# Substitutions in a nanobody directed at MraZ

The site considered here, on the transcriptional regulator MraZ from Asticcacaulis, posed a problem of mixed chemistry. Along a helix, small alanines lay among a leucine, a tyrosine and acidic glutamates, while a nearby strand offered backbone groups for hydrogen bonding. A binder had to cover nonpolar surface while accommodating negative charge.

The target sequence was: MFLSTHEKQLDAKRRLLVPQDFRAAAMVPFDGMDGFDGLYAFALRSLGCVECGGPQFFSHYKKIVDAQPFGSAPRRILEARIFGDMAKLNFDSAGRMTLPDALCEQFGLKDAVLLVGLYDRFQIWSPEAYAAHLATQEAELSGVLTELGL

The starting design, a nanobody of 123 residues, was: QVQLQESGGGLVQPGGSLRLSCAASGDILVIYRAGWYRQAPGHQRELVAVKLYAQDPVYTESVKGRFTISRDNARKMVYLQMNSLKPEDTAVYYCNAKVRARRSGTIVQGDYWGQGTQVTVSS

Structure prediction before any mutation:
């Protein structure tokens, strides 16, 4: 499970220390897929963050692609958009991973970054993008929280 | 720990102006919602103005065009400029901030209130 929000520093070589609990969660096998000492990273452009996870996270995207007929044009588009752009990132011996330049530039990841746990995955945000994201959620969900008694 | 402190309240004549300040202290990562509320004697606390990060402010109808909320994110400051003040604006004004704060190596949600500052509009 990926829980809690962590602040981490991205060093000059674009490395960050992934929390031990997140590294352990990323290794958990899912639906016949083994984990490895690393994780998958996907550019979630609609939210403005990098979305990350292990076998379960990968399986979610695989199911989206597999819902299309093999060899169809929609399937080829999804394969390119999802798997062609997905990064497979290894942890080093200290538990750090290196973010690709393209992801860091695209999402403004350069100093402090936030790792936001979402149970079956986590997201990497710049602090500024995260503040904007929280503000959007606050504007959209304030009525829902009131109804739930939160 | 996070604390909010208001200042700038006082006594002013109708038509006058005041600027309220709210200083946020503590180990704050971001303030994603800042707001001003007011409470007159015998009334419920009501929203006056709210500023969401990177969005346009929203005001209660009775203060539109007279009040302006603003923020200095780097200094963790929230302001309320109050112009053309009326006797019905007399209240205790409270600063509110929803934040993400640092605690023991993680980031936690917080919803904080100041102690209030008195604004009195009378001749």
């Amino acid at each position: 499970m990926f829980l809690s929000t962590h602040e981490k520093q991205l060093d000059a070589k674009r490395r960050l220390l992934v929390p031990q609990d997140f590294r352990a969660a990323a290794m958990v096998p899912f639906d016949g897929m083994d984990g490895f000492d690393g994780l998958y990273a996907f550019a979630l452009r609609s939210l403005g963050c990098v979305e990350c996870g292990g076998p379960q996270f990968f399986s979610h995207y695989k199911k989206i692609v597999d819902a299309q007929p093999f060899g169809s044009a929609p399937r080829r588009i999804l394969e390119a958009r999802i798997f062609g752009d997905m990064a497979k990132l290894n942890f080093d011996s200290a538990g750090r991973m290196t973010l690709p330049d393209a992801l860091c530039e695209q999402f403004g990841l350069k100093d402090a970054v936030l790792l936001v746990g979402l149970y079956d995955r986590f997201q990497i945000w710049s602090p500024e993008a995260y503040a904007a994201h929280l503000a959007t959620q606050e504007a959209e969900l304030s009525g829902v929280l009131t109804e739930l008694g939160l | 720990q996070v604390q909010l402190q208001e200042s700038g309240g006082g006594l002013v004549q109708p038509g006058g102006s005041l600027r309220l300040s709210c200083a946020a202290s503590g180990d704050i990562l971001v303030i994603y919602r800042a707001g001003w509320y007011r409470q007159a004697p015998g009334h419920q606390r009501e929203l006056v103005a709210v500023k969401l990060y990177a969005q346009d402010p929203v005001y209660t109808e009775s203060v539109k065009g007279r009040f302006t909320i603003s923020r200095d994110n780097a200094r963790k400051m929230v302001y309320l400029q109050m112009n053309s003040l009326k006797p019905e604006d007399t209240a205790v004004y409270y600063c509110n901030a929803k934040v993400r704060a640092r605690r023991s190596g993680t980031i936690v949600q917080g919803d904080y209130w100041g102690q209030g500052t008195q604004v009195t509009v009378s001749s």

Residues are numbered sequentially along each chain, without an antibody numbering scheme. All structures and outcomes reflect a predictive model's assessment of the interface, and none was measured in a laboratory.

In the starting model, the binder's CDR1 and CDR2 loops lay mainly against the target helix, where binder R33, together with K98 of CDR3, formed salt bridges with target E138. CDR3 also reached the target strand at T5 and E7. A script chose the substitutions, and each trial was compared with the working design, the best obtained up to that point.

## L52S+G105S

The first trial combined L52S in CDR2 with G105S in CDR3, and predicted binding was much weaker. Binder L52 had rested against target A135, E138 and A139, whereas G105 only grazed target H6. The variant could not be placed reliably on the target. Serine may have been too small and polar to replace the leucine, or it may have restricted the backbone at the former glycine, but the trial could not separate these effects.

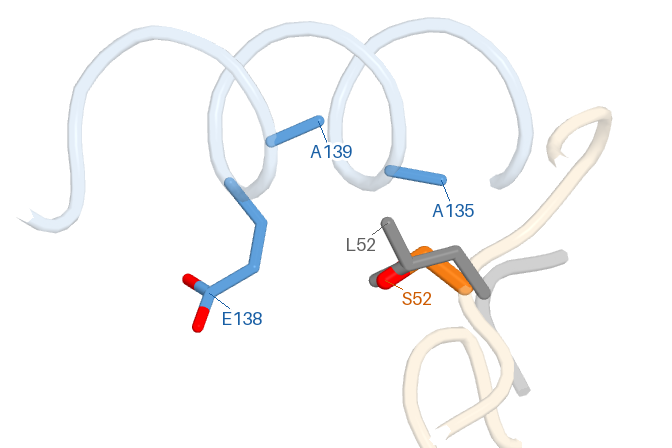
L52S near target A135, E138 and A139, with the variant overlaid on the earlier pose; the old side chain is gray, the new one orange and the target's residues blue. In every panel, a dashed line is a polar contact in that particular model; a bond that most other predictions lack is treated as absent in the text.

## Y53S

Y53S, in CDR2, was strongly disfavored by the calculation. The binder's tyrosine had covered target A131 and A132, and with serine the model found no dependable arrangement of the complex. Alanines leave a shallow surface on a helix, which a ring can plausibly cover and a short polar side chain cannot.

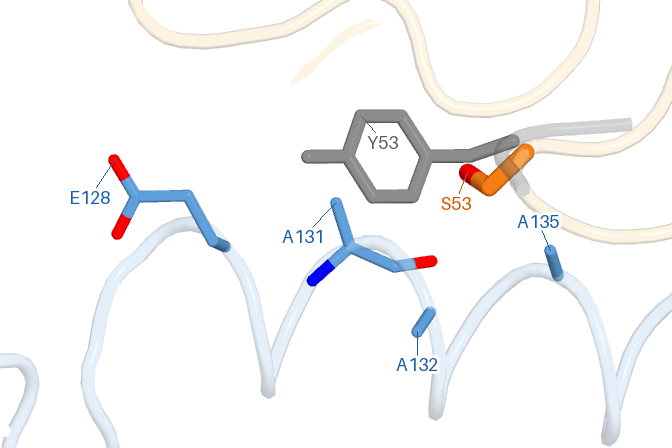
Y53S, overlaid on the earlier pose, beside target E128, A131, A132 and A135.

## Y53W

With Y53W, computed binding went down sharply. Tryptophan kept an aromatic side chain at the position facing target A131 and A132, yet the placement of the binder became uncertain. Aromatic character alone therefore seemed insufficient, perhaps because the fused rings were too bulky.

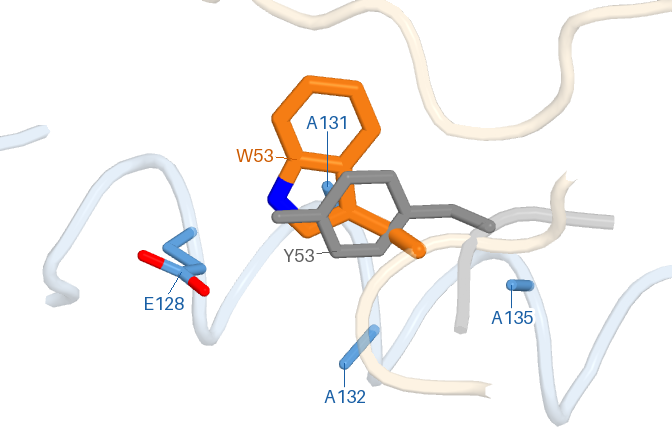
Y53W with target E128, A131, A132 and A135.

## I107L

The CDR3 substitution I107L came out ahead in the prediction and gave a new working design. Both isomers made a main-chain hydrogen bond with target T5 and packed against that residue, but leucine exchanged the contact with target E7 for one with target L114. Elsewhere, binder Y32 lost contact with target E138. A nonpolar partner may have suited the side chain better than a glutamate, while the strand pairing stayed intact.

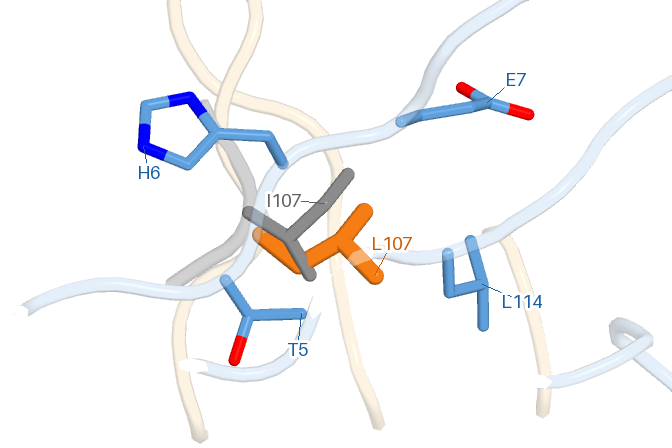
I107L among target T5, H6, E7 and L114.

## T106S

Predicted binding was weaker with T106S, also in CDR3. The binder's threonine had lightly touched target T5 and H6, and serine brushed T5 alone. So marginal a contact explained little. Threonine's branched side chain favors an extended backbone, and it may have steadied the neighboring strand pairing.

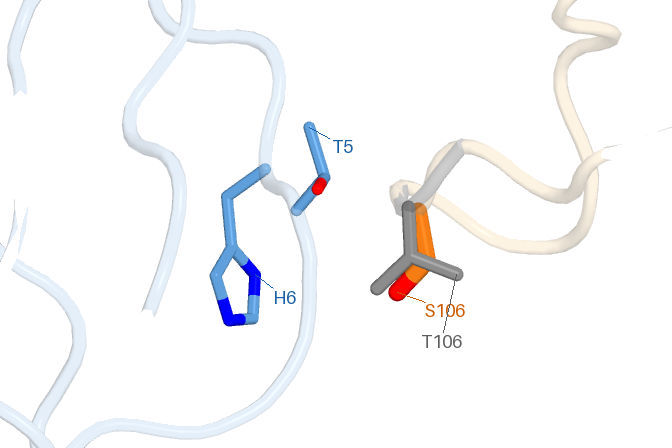
T106S next to target T5 and H6.

## Y32N+G105S

Y32N in CDR1, paired with G105S, fell far behind in the prediction. Binder Y32 had lain against target L134, and G105 had only skimmed target H6 and E7. No credible pose emerged for the variant. Asparagine would be a poor cover for a leucine, but G105S was present in both double variants that had lost their pose, so neither substitution could be blamed alone.

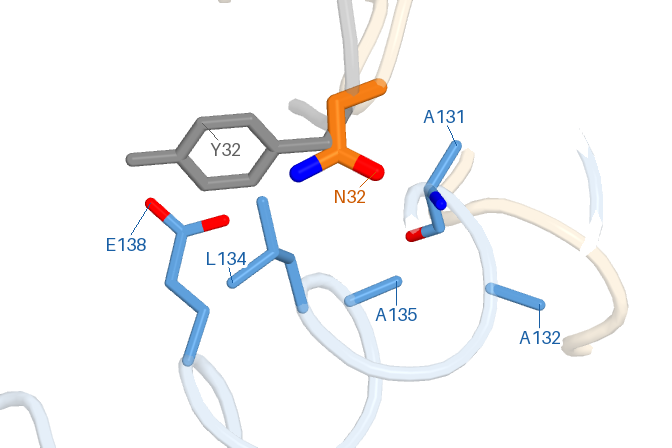
Y32N with target A131, A132, L134, A135 and E138.

## Y53R

The calculation strongly disfavored Y53R. The binder's ring over target A131 and A132 gave way to a long, charged chain, and the complex was no longer modelled with confidence. Although target E128 was nearby, the opportunity for charge pairing apparently did not make up for the loss of a compact, flat surface.

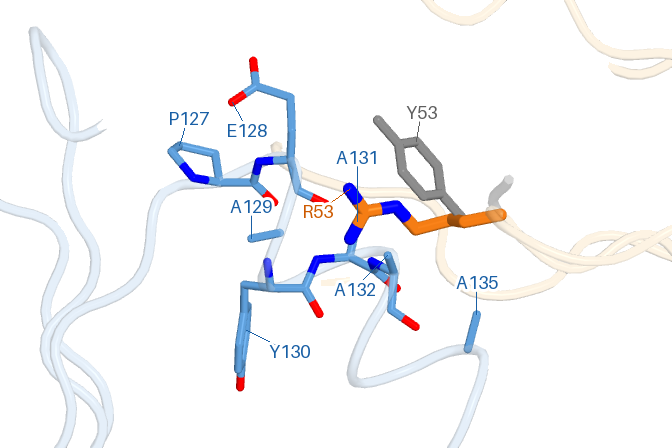
Y53R, overlaid on the earlier pose, near target E128, A131, A132 and A135.

## Y32F

Y32F made predicted binding much weaker. Phenylalanine retained the ring that the binder had set against target L134, yet the variant had no well-defined position on the target. The result implicated the tyrosine hydroxyl. No hydrogen bond from that group to the target had been identified, however, so the contacts left its role unexplained.

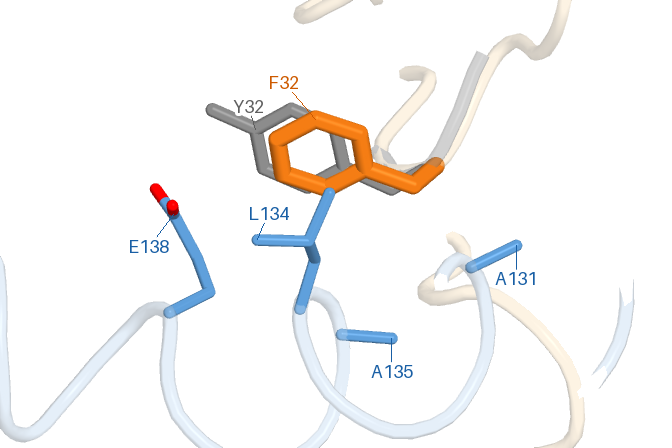
Y32F, overlaid on the earlier pose, beside target A131, L134, A135 and E138.

## V30M

Computed binding went up with V30M in CDR1, and the methionine joined L107 in the working design. The binder's valine had reached only target A131, whereas methionine also lay against target P127 and Y130. Its longer, flexible side chain probably covered more of this nonpolar patch without introducing a charge.

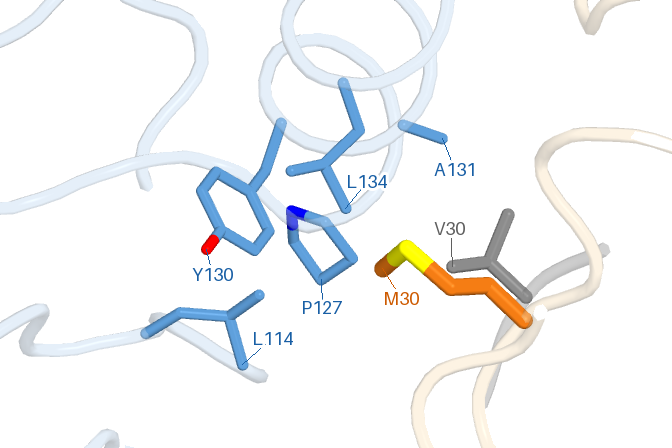
V30M with target L114, P127, Y130, A131 and L134.

## R100L+L107I

R100L in CDR3, together with the reversion L107I, was favored by the calculation, and both were carried forward with M30. Binder R100 had hydrogen-bonded to target Y130 and packed against L134, while L100 gave up the bond and made nonpolar contact with both. The restored I107 kept the main-chain bond to target T5 and returned from target L114 to E7.

Changes spread across the interface. Binder Y32 gained contact with target A131 and E138, binder Y53 reached target E128, and binder M30 withdrew from target P127 and Y130. Leucine was a chemically reasonable match for the Y130 and L134 surface, but R100L was never tested alone, so the gain belonged to the pair.

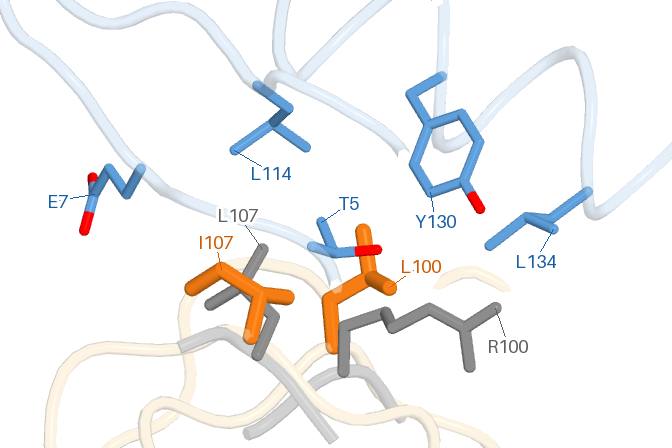
R100L+L107I with target T5, E7, L114, Y130 and L134.

## Y32R

Y32R came out far behind in the prediction. The binder's tyrosine now spanned target A131, L134 and E138. Arginine kept L134 and formed a salt bridge with E138, but it left A131. Binder L100 and Q109 also lost contact with target L134, although binder M30 regained target P127. The new charge pair, at a glutamate already served by binder R33 and K98, seemed to be poor compensation for the disturbed packing.

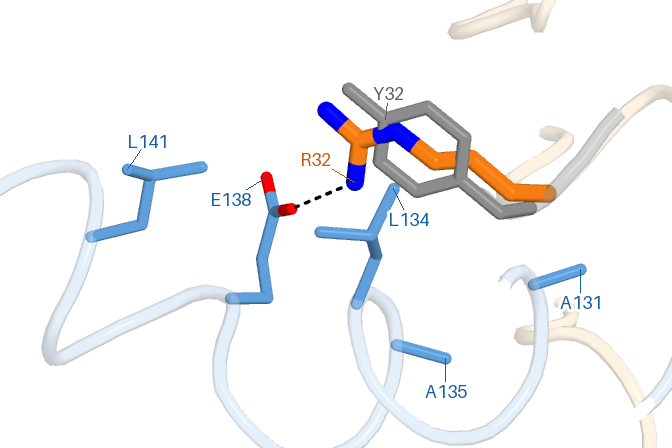
Y32R among target A131, L134, A135, E138 and L141.

## R33H+T106S

When R33H in CDR1 was combined with T106S, computed binding went down. Histidine still touched target E138 but replaced the salt bridge with a hydrogen bond, and binder Y32 and L52 both lost contact with that glutamate. At binder position 106, faint contacts with target S4, T5 and H6 shrank to T5 alone. A shorter, mostly neutral histidine could be a poorer partner for a carboxylate, but T106S had already been disfavored by itself, leaving the cost of R33H unresolved.

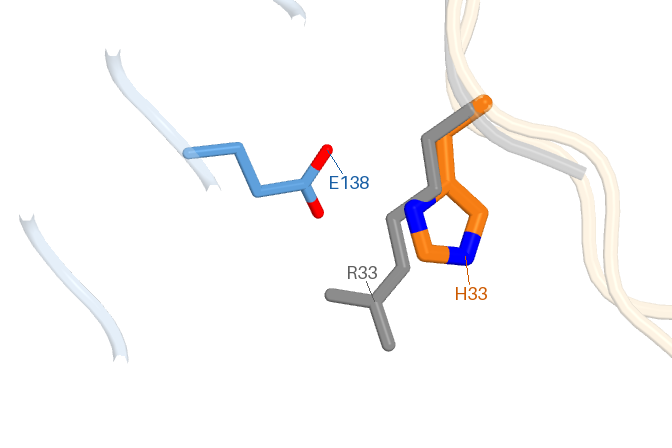
R33H facing target E138.

## Y53H

Y53H left predicted binding essentially unchanged, and the working design kept its tyrosine. Histidine preserved the packing against target E128, A131 and A132 and added a hydrogen bond to E128, which brought no evident gain. Taken with serine, tryptophan and arginine, which had been tested in earlier backgrounds, this suggested that the position suited a flat ring of moderate size.

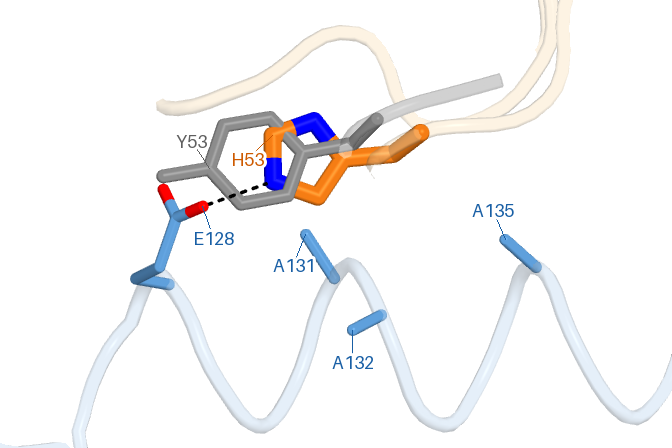
Y53H with target E128, A131, A132 and A135.

## L52I

For L52I, predicted binding was much weaker. The binder's leucine had spanned target A135, E138 and A139, whereas isoleucine held only A135. Binder M30 picked up target P127 again, but this did not offset the loss. Since the isomers are similarly hydrophobic, shape was the likely cause, with branching nearer the backbone limiting the reach along the helix.

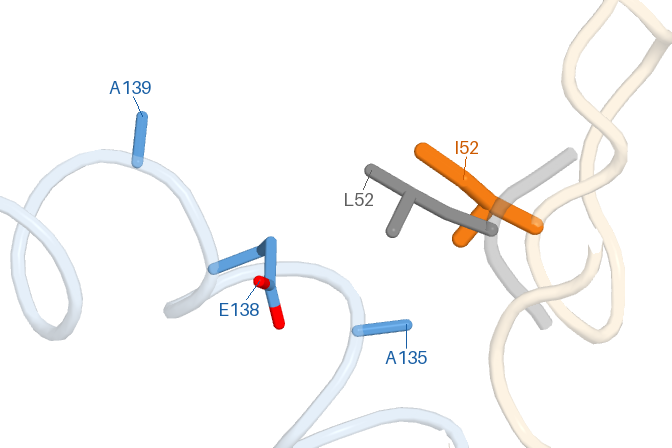
L52I beside target A135, E138 and A139.

## L29Y+K98Y

L29Y in CDR1 with K98Y in CDR3 was heavily disfavored by the calculation. Binder L29 had packed against target L114, and binder K98 had formed a salt bridge with target E138. With both tyrosines present, the model did not settle on a trustworthy complex. Crowding near L114 and removal of the positive charge were both plausible causes, and the trial did not distinguish them.

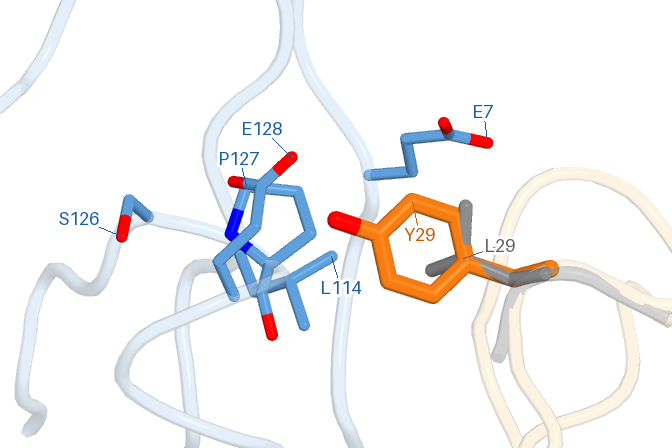
L29Y, overlaid on the earlier pose, near target E7, L114, S126, P127 and E128.

## The resulting design

The best design overall came from the R100L+L107I trial. Because position 107 had returned to isoleucine, it differed from the start only by V30M+R100L. It came out far ahead of the starting design in the prediction, and its interface was modelled with confidence.

Its sequence was: QVQLQESGGGLVQPGGSLRLSCAASGDILMIYRAGWYRQAPGHQRELVAVKLYAQDPVYTESVKGRFTISRDNARKMVYLQMNSLKPEDTAVYYCNAKVLARRSGTIVQGDYWGQGTQVTVSS

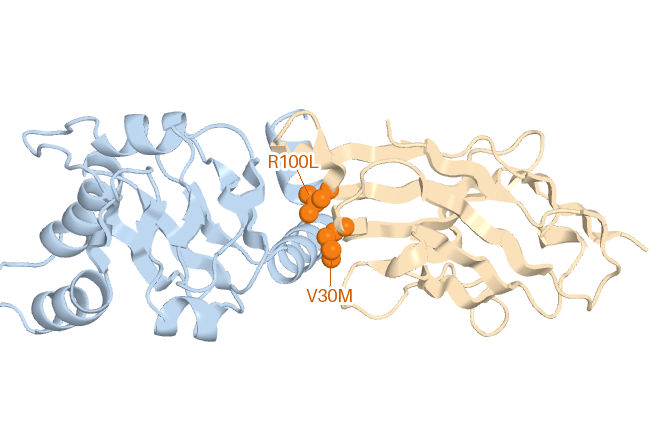
The whole final complex, with the target in pale blue, the binder in pale orange and the side chains that differ from the start as orange spheres.

## What the predictions favored at this site

The predictions favored closely fitted packing along the target helix. On the binder, this meant methionine at position 30 against target A131, tyrosine at 32 across A131, L134 and E138, and leucine at 52 over A135, E138 and A139. Position 53 accepted tyrosine or histidine over target E128, A131 and A132. Leucine at binder position 100, against target Y130 and L134, was favored in combination with I107.

Around this core, binder R33 and K98 paired with target E138, binder R102 paired with target E7, binder Q109 hydrogen-bonded to target Y130, and binder L29 covered target L114, although none of these was tested singly. At the target strand, either leucine or isoleucine at binder position 107 preserved the main-chain bond to T5, and threonine was preferred to serine at 106.

The substitutions to avoid, according to the calculation, were serine, tryptophan or arginine at binder position 53, phenylalanine or arginine at 32, and isoleucine at 52. G105S remained suspect but was never isolated. In general, the predictions favored preserving side-chain shape against the helix over adding a salt bridge at the expense of packing.